Student: What are the two sequences?

Tutor: The target is Lectin-D2 from Phytolacca americana: APECGERASGKRCPNGKCCSQWGYCGTTDNYCGQGCQSQCDYWRCGRDFGGRLCEEDMCCSKYGWCGYSDDHCEDGCQSQCD

The starting design is a 70-residue minibinder: PVTFKNLSKKQRRLVWKEMLRILQKKQKKKKKPAKKGAAGPALDQRVYRELLKMPAEELERLLKKAAKAA

Computed backbone of the complex, before any changes:
Amino acid sequence: APECGERASGKRCPNGKCCSQWGYCGTTDNYCGQGCQSQCDYWRCGRDFGGRLCEEDMCCSKYGWCGYSDDHCEDGCQSQCD
Amino acid sequence: PVTFKNLSKKQRRLVWKEMLRILQKKQKKKKKPAKKGAAGPALDQRVYRELLKMPAEELERLLKKAAKAA
């Protein structure tokens, strides 16, 4: 049975995960890309995305992307940089 | 058992960095390397997926390798 989206009465995925066009929760492009119904900005963050904080304590890069690399956590990191 | 989500943030950064190095090496062997900011979201999302599905024994080996390289 669908976990989210129109087929699940508008239910949102836990932990900020993307709701795919089929009503299932995940974080890959199949969930967050074309057809995504909700929380499609799971990997985005920072000032260009309403100050969104990354899930799982990931760092927000200067380009507004979530991750754990040095490019995310060092020079220009917007949030959760430690 | 060891899983990516049970690792400390410091450990997650270590294994992420090492997995990123591994995947970047694989990209360099191809004729169409990603450039100019393209190394961001697609490659990092691949890293995340690989680490989440990684068996505990393999993840432990990766963590040891990453800690040694640090």

Student: Where do they meet?

Tutor: The binder's helix 1 lies against the target's Tyr68 and Ser69, with basic side chains reaching its Asp57, Asp70 and Glu74. Helix 2 meets the target's Trp43, Glu56, Trp65 and His72. All structures and binding effects here are computed; none is measured. Each design is compared with its parent, the best design so far.

Student: In helix 1, the binder's Trp16 rests on the target's Tyr68 and Ser69. What does W16I do?

Tutor: Computed binding goes down sharply, and no reliable pose emerges. Isoleucine is short and branches near the backbone, so it may be unable to cover that surface.

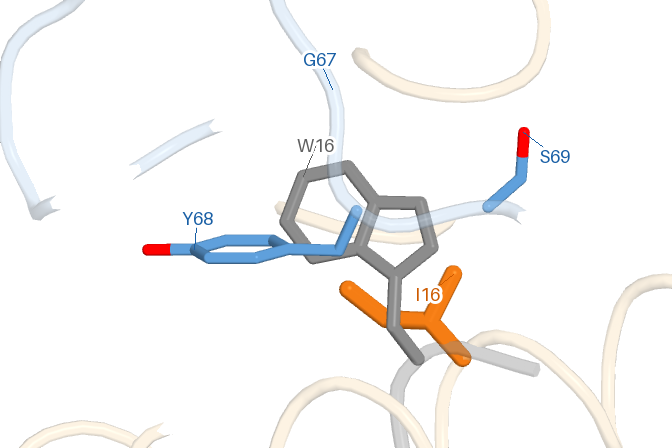
W16I beside the target's Gly67, Tyr68 and Ser69, with the old side chain gray, the new one orange and target residues blue. Dashes in these pictures mark polar contacts in a single prediction; a bond that most other predictions lack is treated as absent in the text.

Student: Q45A shortens a helix 2 glutamine that lies against the target's Trp43. How does it fare?

Tutor: It is a poorer predicted binder. Alanine touches the target's Trp43 and Thr28, but the binder's Asp44 loses the target's His72. The smaller side chain may let the helix settle differently.

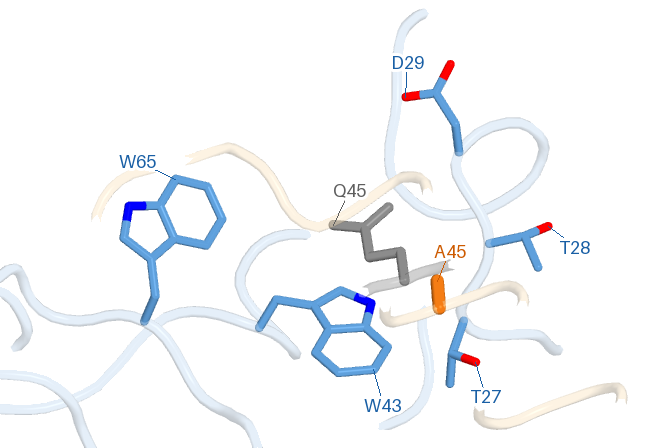
Q45A with the target's Thr27, Thr28, Asp29, Trp43 and Trp65.

Student: And P41A, where a helix 2 proline leans on the target's Trp65?

Tutor: Computed binding goes up, making this the parent. Alanine keeps that contact, and the binder's Lys36 now meets the target's Tyr63. Alanine probably suits the helix better while remaining small enough to fit against the ring.

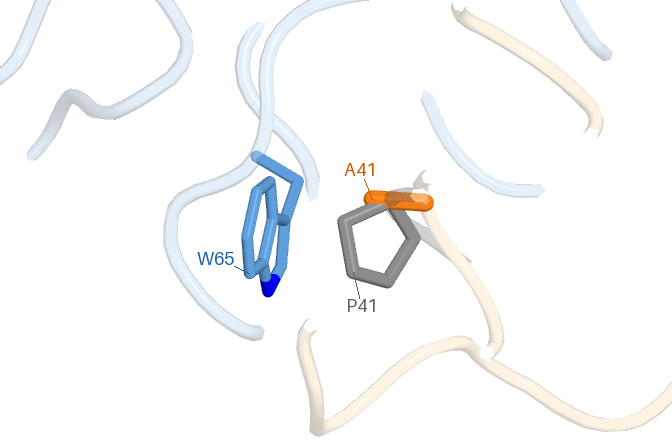
P41A next to the target's Trp65.

Student: K36G removes that loop lysine's side chain from the target's Tyr63. What follows?

Tutor: It is expected to enhance affinity and is carried forward. Gly36 makes a backbone hydrogen bond to the target's Ser61, and the binder's Lys35 reaches the target's Asp71. Glycine's flexibility may let the loop approach more closely.

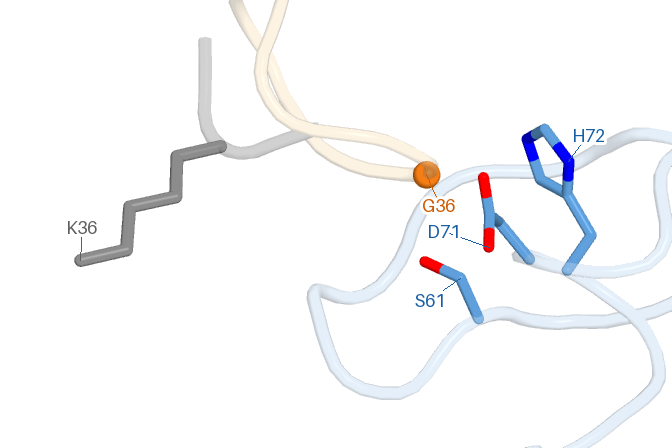
K36G, with the old binder laid onto the new pose, near the target's Ser61, Asp71 and His72.

Student: The binder's Arg12, in helix 1, lies against the target's Tyr68 and hydrogen-bonds to it, while its Asp44 grazes the target's His72. What about R12W/D44Q?

Tutor: The pair is a far poorer predicted binder, with no dependable pose. Tryptophan might crowd Tyr68, but the two mutations cannot be judged separately.

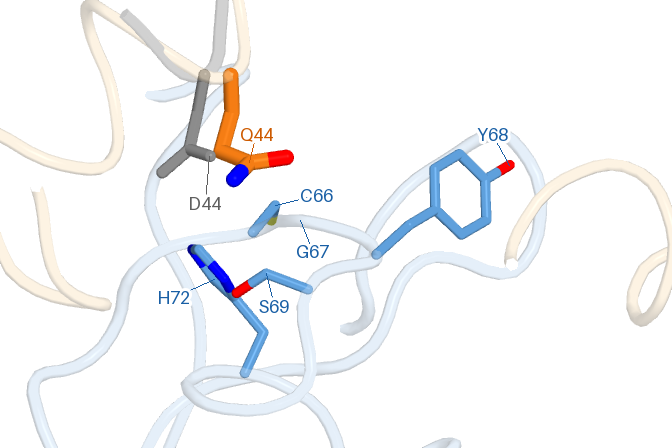
D44Q with the target's Cys66, Gly67, Tyr68, Ser69 and His72.

Student: K17Y replaces the helix 1 lysine that forms a salt bridge with the target's Asp70. What happens?

Tutor: Computed binding drops steeply. Tyrosine touches the target's Ser69 and Asp70 and hydrogen-bonds to the latter. Contacts shift elsewhere too, and the binder's Arg13 loses its salt bridge to the target's Glu74. This acidic patch seems to prefer a positive charge to a neutral ring.

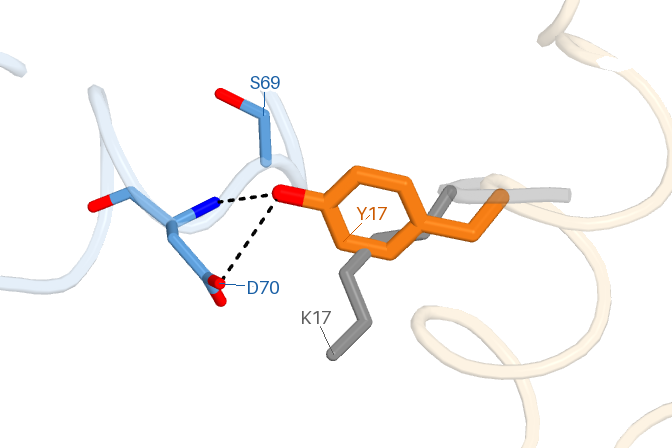
K17Y beside the target's Ser69 and Asp70.

Student: Further along helix 1, Leu20 just brushes the target's Ser69. Does L20M matter?

Tutor: It is expected to reduce affinity. Methionine has no lasting contact with the target, though losing so faint a touch hardly explains the result.

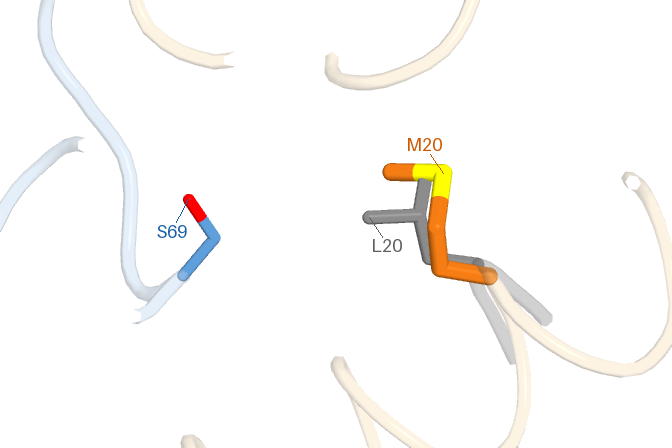
L20M near the target's Ser69.

Student: What about F4L? The binder's Phe4 sits in a loop, against the target's Tyr68.

Tutor: Computed binding falls a long way. Leucine finds no stable contact, and the binder's Tyr48 loses its hold on the target's Glu56. A flat aromatic ring probably reaches Tyr68 in a way leucine cannot.

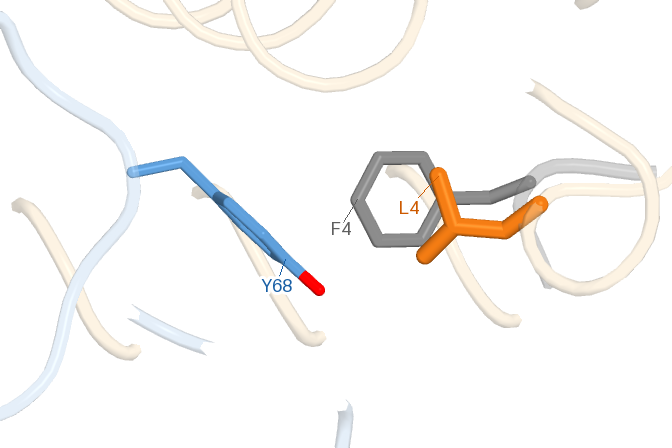
F4L with the target's Tyr68.

Student: Back at the binder's Trp16, on the target's Tyr68 and Ser69, how does W16M compare?

Tutor: Predicted binding is about the same, so the parent stays. Methionine keeps both contacts, and the binder's Asp44 gains hydrogen bonds to the backbone of those residues. Taken with isoleucine, this suggests that reach and shape matter more here than aromaticity.

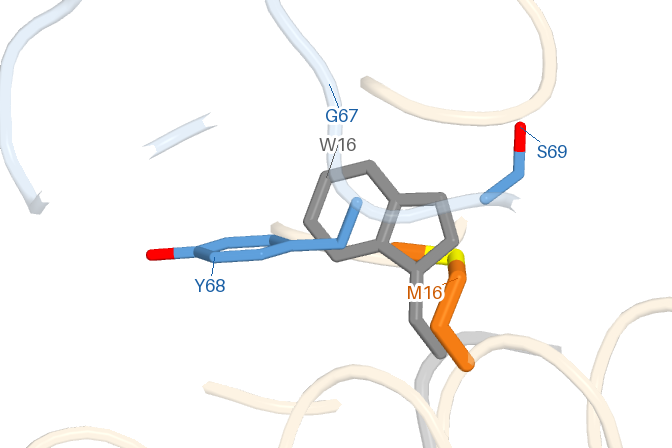
W16M against the target's Gly67, Tyr68 and Ser69.

Student: In helix 2, Ala41 touches the target's Trp65 and Gln45 its Trp43. What does A41V/Q45L give?

Tutor: A much poorer predicted binder. Both new side chains still meet their tryptophans, but the binder's Tyr48 no longer nestles against the target's Glu56. Branched side chains may shift the helix, though neither mutation can be singled out.

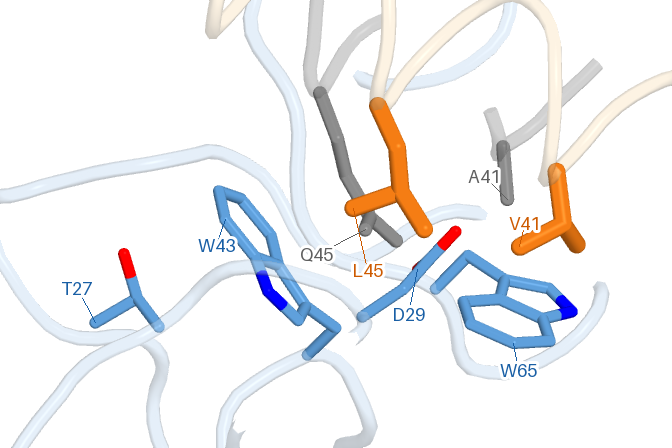
A41V/Q45L with the target's Thr27, Asp29, Trp43 and Trp65.

Student: Tyr48, also in helix 2, lies against the target's Trp43 and Glu56 and hydrogen-bonds to the glutamate. How does Y48R do?

Tutor: It is expected to reduce affinity greatly. Arginine touches Trp43, hydrogen-bonds to the target's Thr27 and forms a salt bridge with Glu56, while the binder's Lys5 loses its own bridge to Glu56. The new charge may merely displace an existing pairing, at the cost of a well-fitted ring.

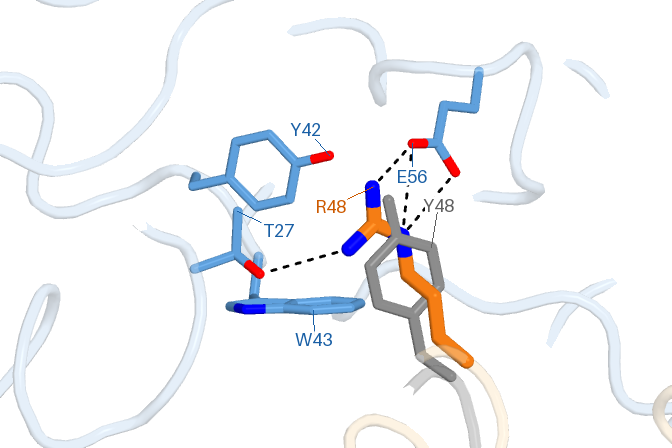
Y48R among the target's Thr27, Tyr42, Trp43 and Glu56.

Student: And Y48L, replacing the same tyrosine on the target's Trp43 and Glu56?

Tutor: Computed binding goes down. Leucine meets the target's Trp43 and Met58 but leaves Glu56, and the binder's Arg13 comes off the target's Tyr68. Tyrosine seems useful because it offers both a ring and a neutral hydrogen-bond donor.

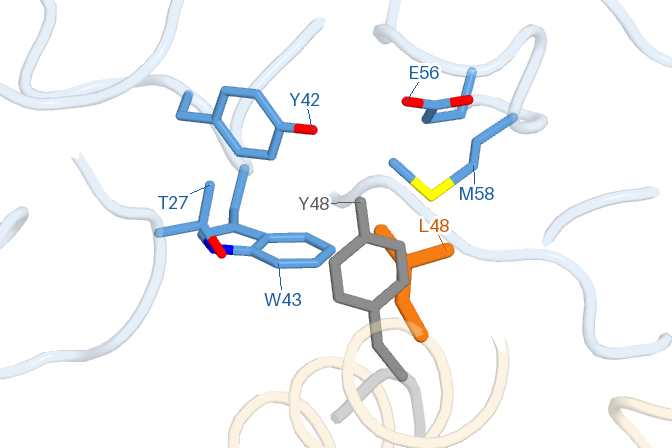
Y48L among the target's Thr27, Tyr42, Trp43, Glu56 and Met58.

Student: In the binder's loop, Lys35 touches the target's Asp71, and Gly37 skims its Tyr63 and Trp65. What comes of K35P/G37S?

Tutor: This is a better predicted binder and becomes the parent. Pro35 rests on Tyr63 and Asp71, while Ser37 makes no persistent contact. The binder's Gly36 switches its backbone hydrogen bond from the target's Ser61 to Trp65, and its Ala38 leaves Trp65. The pair may stiffen the loop in a useful shape, but their separate shares are unknown.

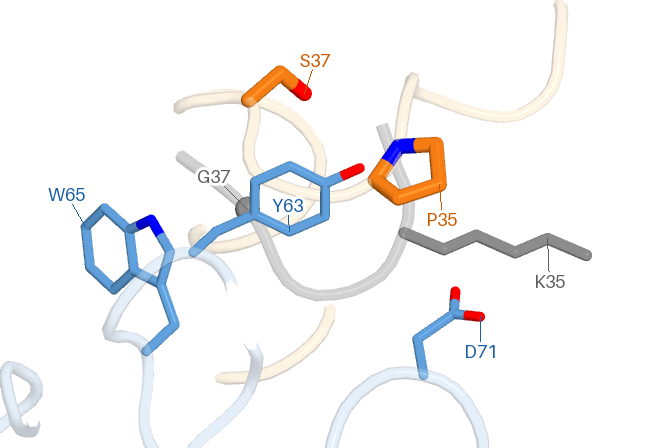
K35P/G37S with the target's Tyr63, Trp65 and Asp71.

Student: So Ala38, in helix 2, now has no regular partner on the target. What does A38D do?

Tutor: Computed binding is essentially unchanged, and the parent is kept. Aspartate only grazes the target's Trp65, so this position is probably peripheral.

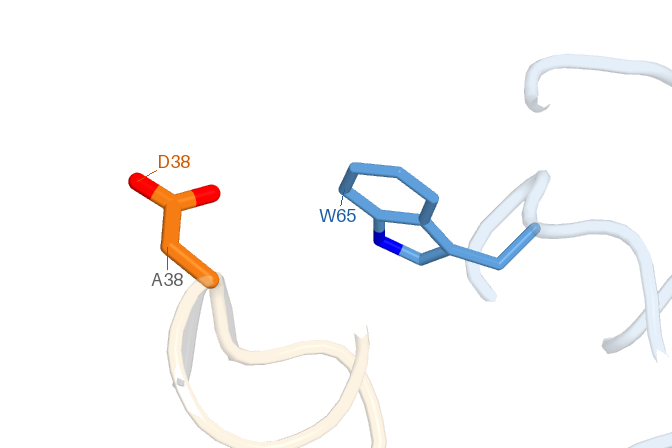
A38D near the target's Trp65.

Student: What about R12Y/Y48F? The binder's Arg12 hydrogen-bonds to the target's Tyr68, and its Tyr48 to the target's Glu56.

Tutor: Together they are expected to reduce affinity severely. Tyr12 still touches Tyr68, and Phe48 meets the target's Trp43, Glu56 and Met58, but both hydrogen bonds disappear. The binder's Phe4 also leaves Tyr68. Any of these losses could contribute.

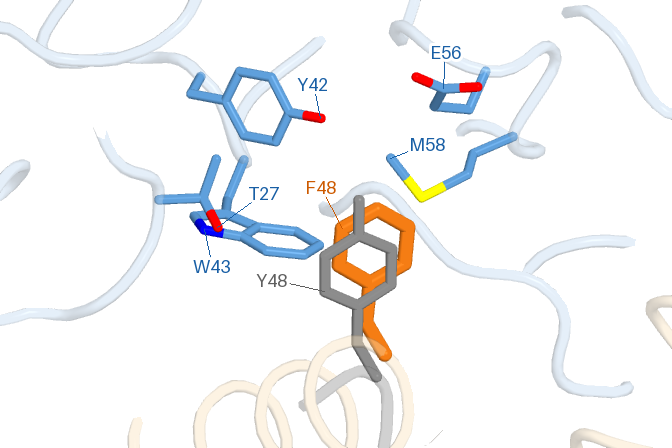
Y48F with the target's Thr27, Tyr42, Trp43, Glu56 and Met58.

Student: D44H changes the helix 2 aspartate lying against the target's His72. What is the result?

Tutor: Predicted affinity stays level, and the mutation is not retained. Histidine also rests on His72, suggesting that this contact does not need a negative charge.

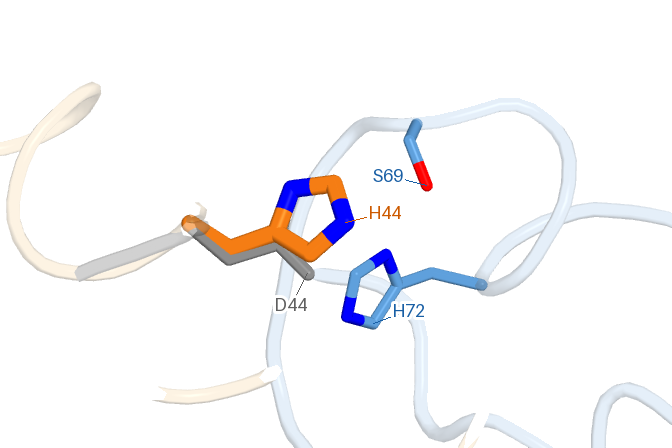
D44H beside the target's Ser69 and His72.

Student: And R12K, at the arginine that touches and hydrogen-bonds to the target's Tyr68?

Tutor: Computed binding holds about steady, leaving the parent in place. Lysine keeps the packing without the hydrogen bond, so that bond looks dispensable. A long, positively charged side chain may be what counts.

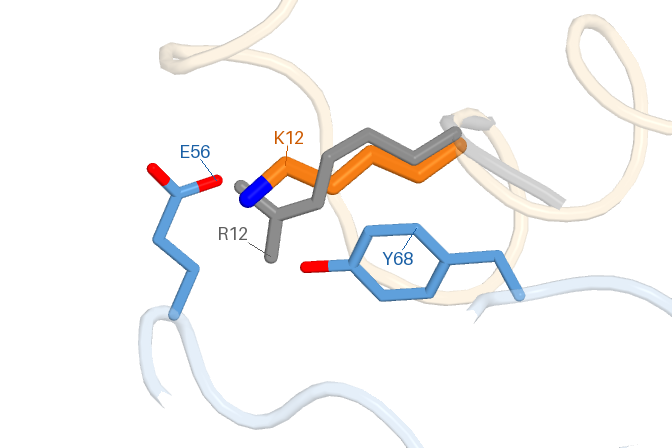
R12K with the target's Glu56 and Tyr68.

Student: The binder's loop residue Lys5 pairs with the target's Glu56 but sits near the target's Lys17, and Arg12 lies on the target's Tyr68. How does K5E/R12A fare?

Tutor: Computed binding goes down heavily. Ala12 still touches Tyr68, but Glu5 puts a negative charge near Glu56 in place of the salt bridge. Repulsion and the loss of two positive charges are plausible causes, though neither mutation is isolated.

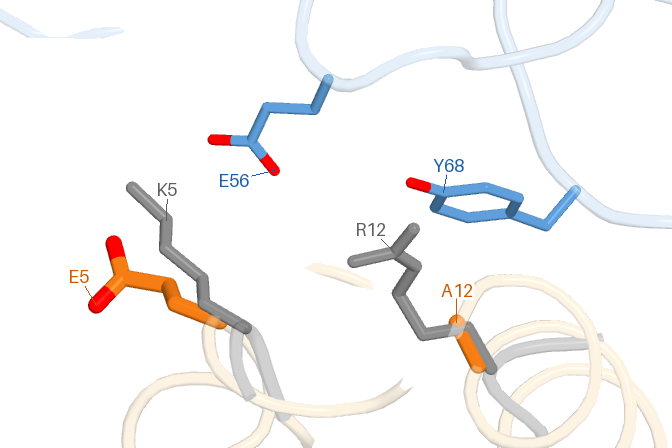
K5E/R12A with the target's Glu56 and Tyr68.

Student: In the current parent, with its altered loop, Phe4 still rests on the target's Tyr68. What does F4L do here?

Tutor: It is again a poorer predicted binder, although by less than before. Leucine once more fails to hold a contact, supporting the inference that the ring matters.

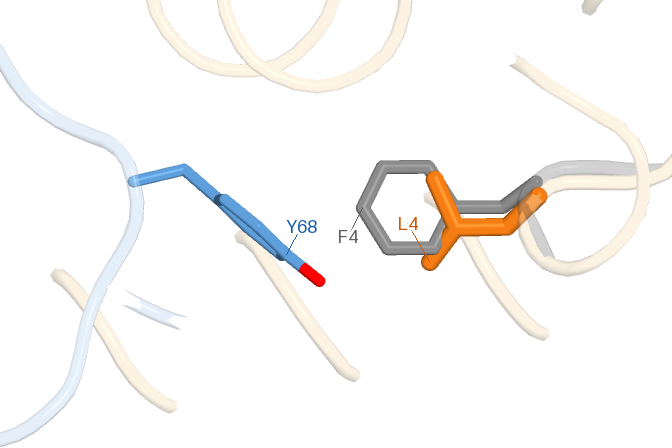
F4L in this parent, beside the target's Tyr68.

Student: Which design is best overall?

Tutor: The one carrying K35P/K36G/G37S/P41A, a far better predicted binder than the start, with a confidently modelled interface: PVTFKNLSKKQRRLVWKEMLRILQKKQKKKKKPAPGSAAGAALDQRVYRELLKMPAEELERLLKKAAKAA

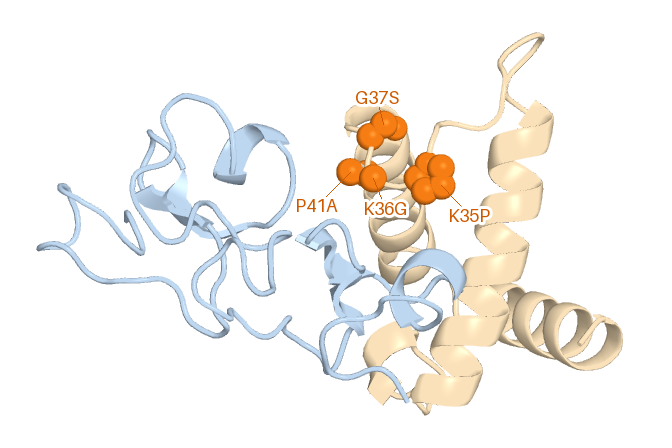
The final complex, with the target pale blue, the binder pale orange and side chains that differ from the start as orange spheres.

Student: What does this target want from a binder?

Tutor: The predictions favor surrounding the target's Tyr68 with an aromatic ring at binder position 4, arginine or lysine at 12, and tryptophan or methionine at 16. They favor keeping the binder's Lys5, Lys9, Arg13 and Lys17 facing the target's Glu56, Asp57, Asp70 and Glu74, although Lys9 and Arg13 are never varied.

On helix 2, they favor Ala41 against the target's Trp65, Gln45 against its Trp43, and Tyr48 spanning its Trp43 and Glu56. In the loop, they favor Pro35, Gly36 and Ser37, with the proline on the target's Tyr63 and the glycine backbone bonded to its Trp65. Binder positions 38 and 44 tolerate the single changes tried.

The predictions argue against leucine at 4, isoleucine at 16, tyrosine at 17, methionine at 20, alanine at 45, and arginine or leucine at 48. Less certainly, they also argue against a negative charge near the target's Glu56 and against adding branched bulk at 41 and 45 together.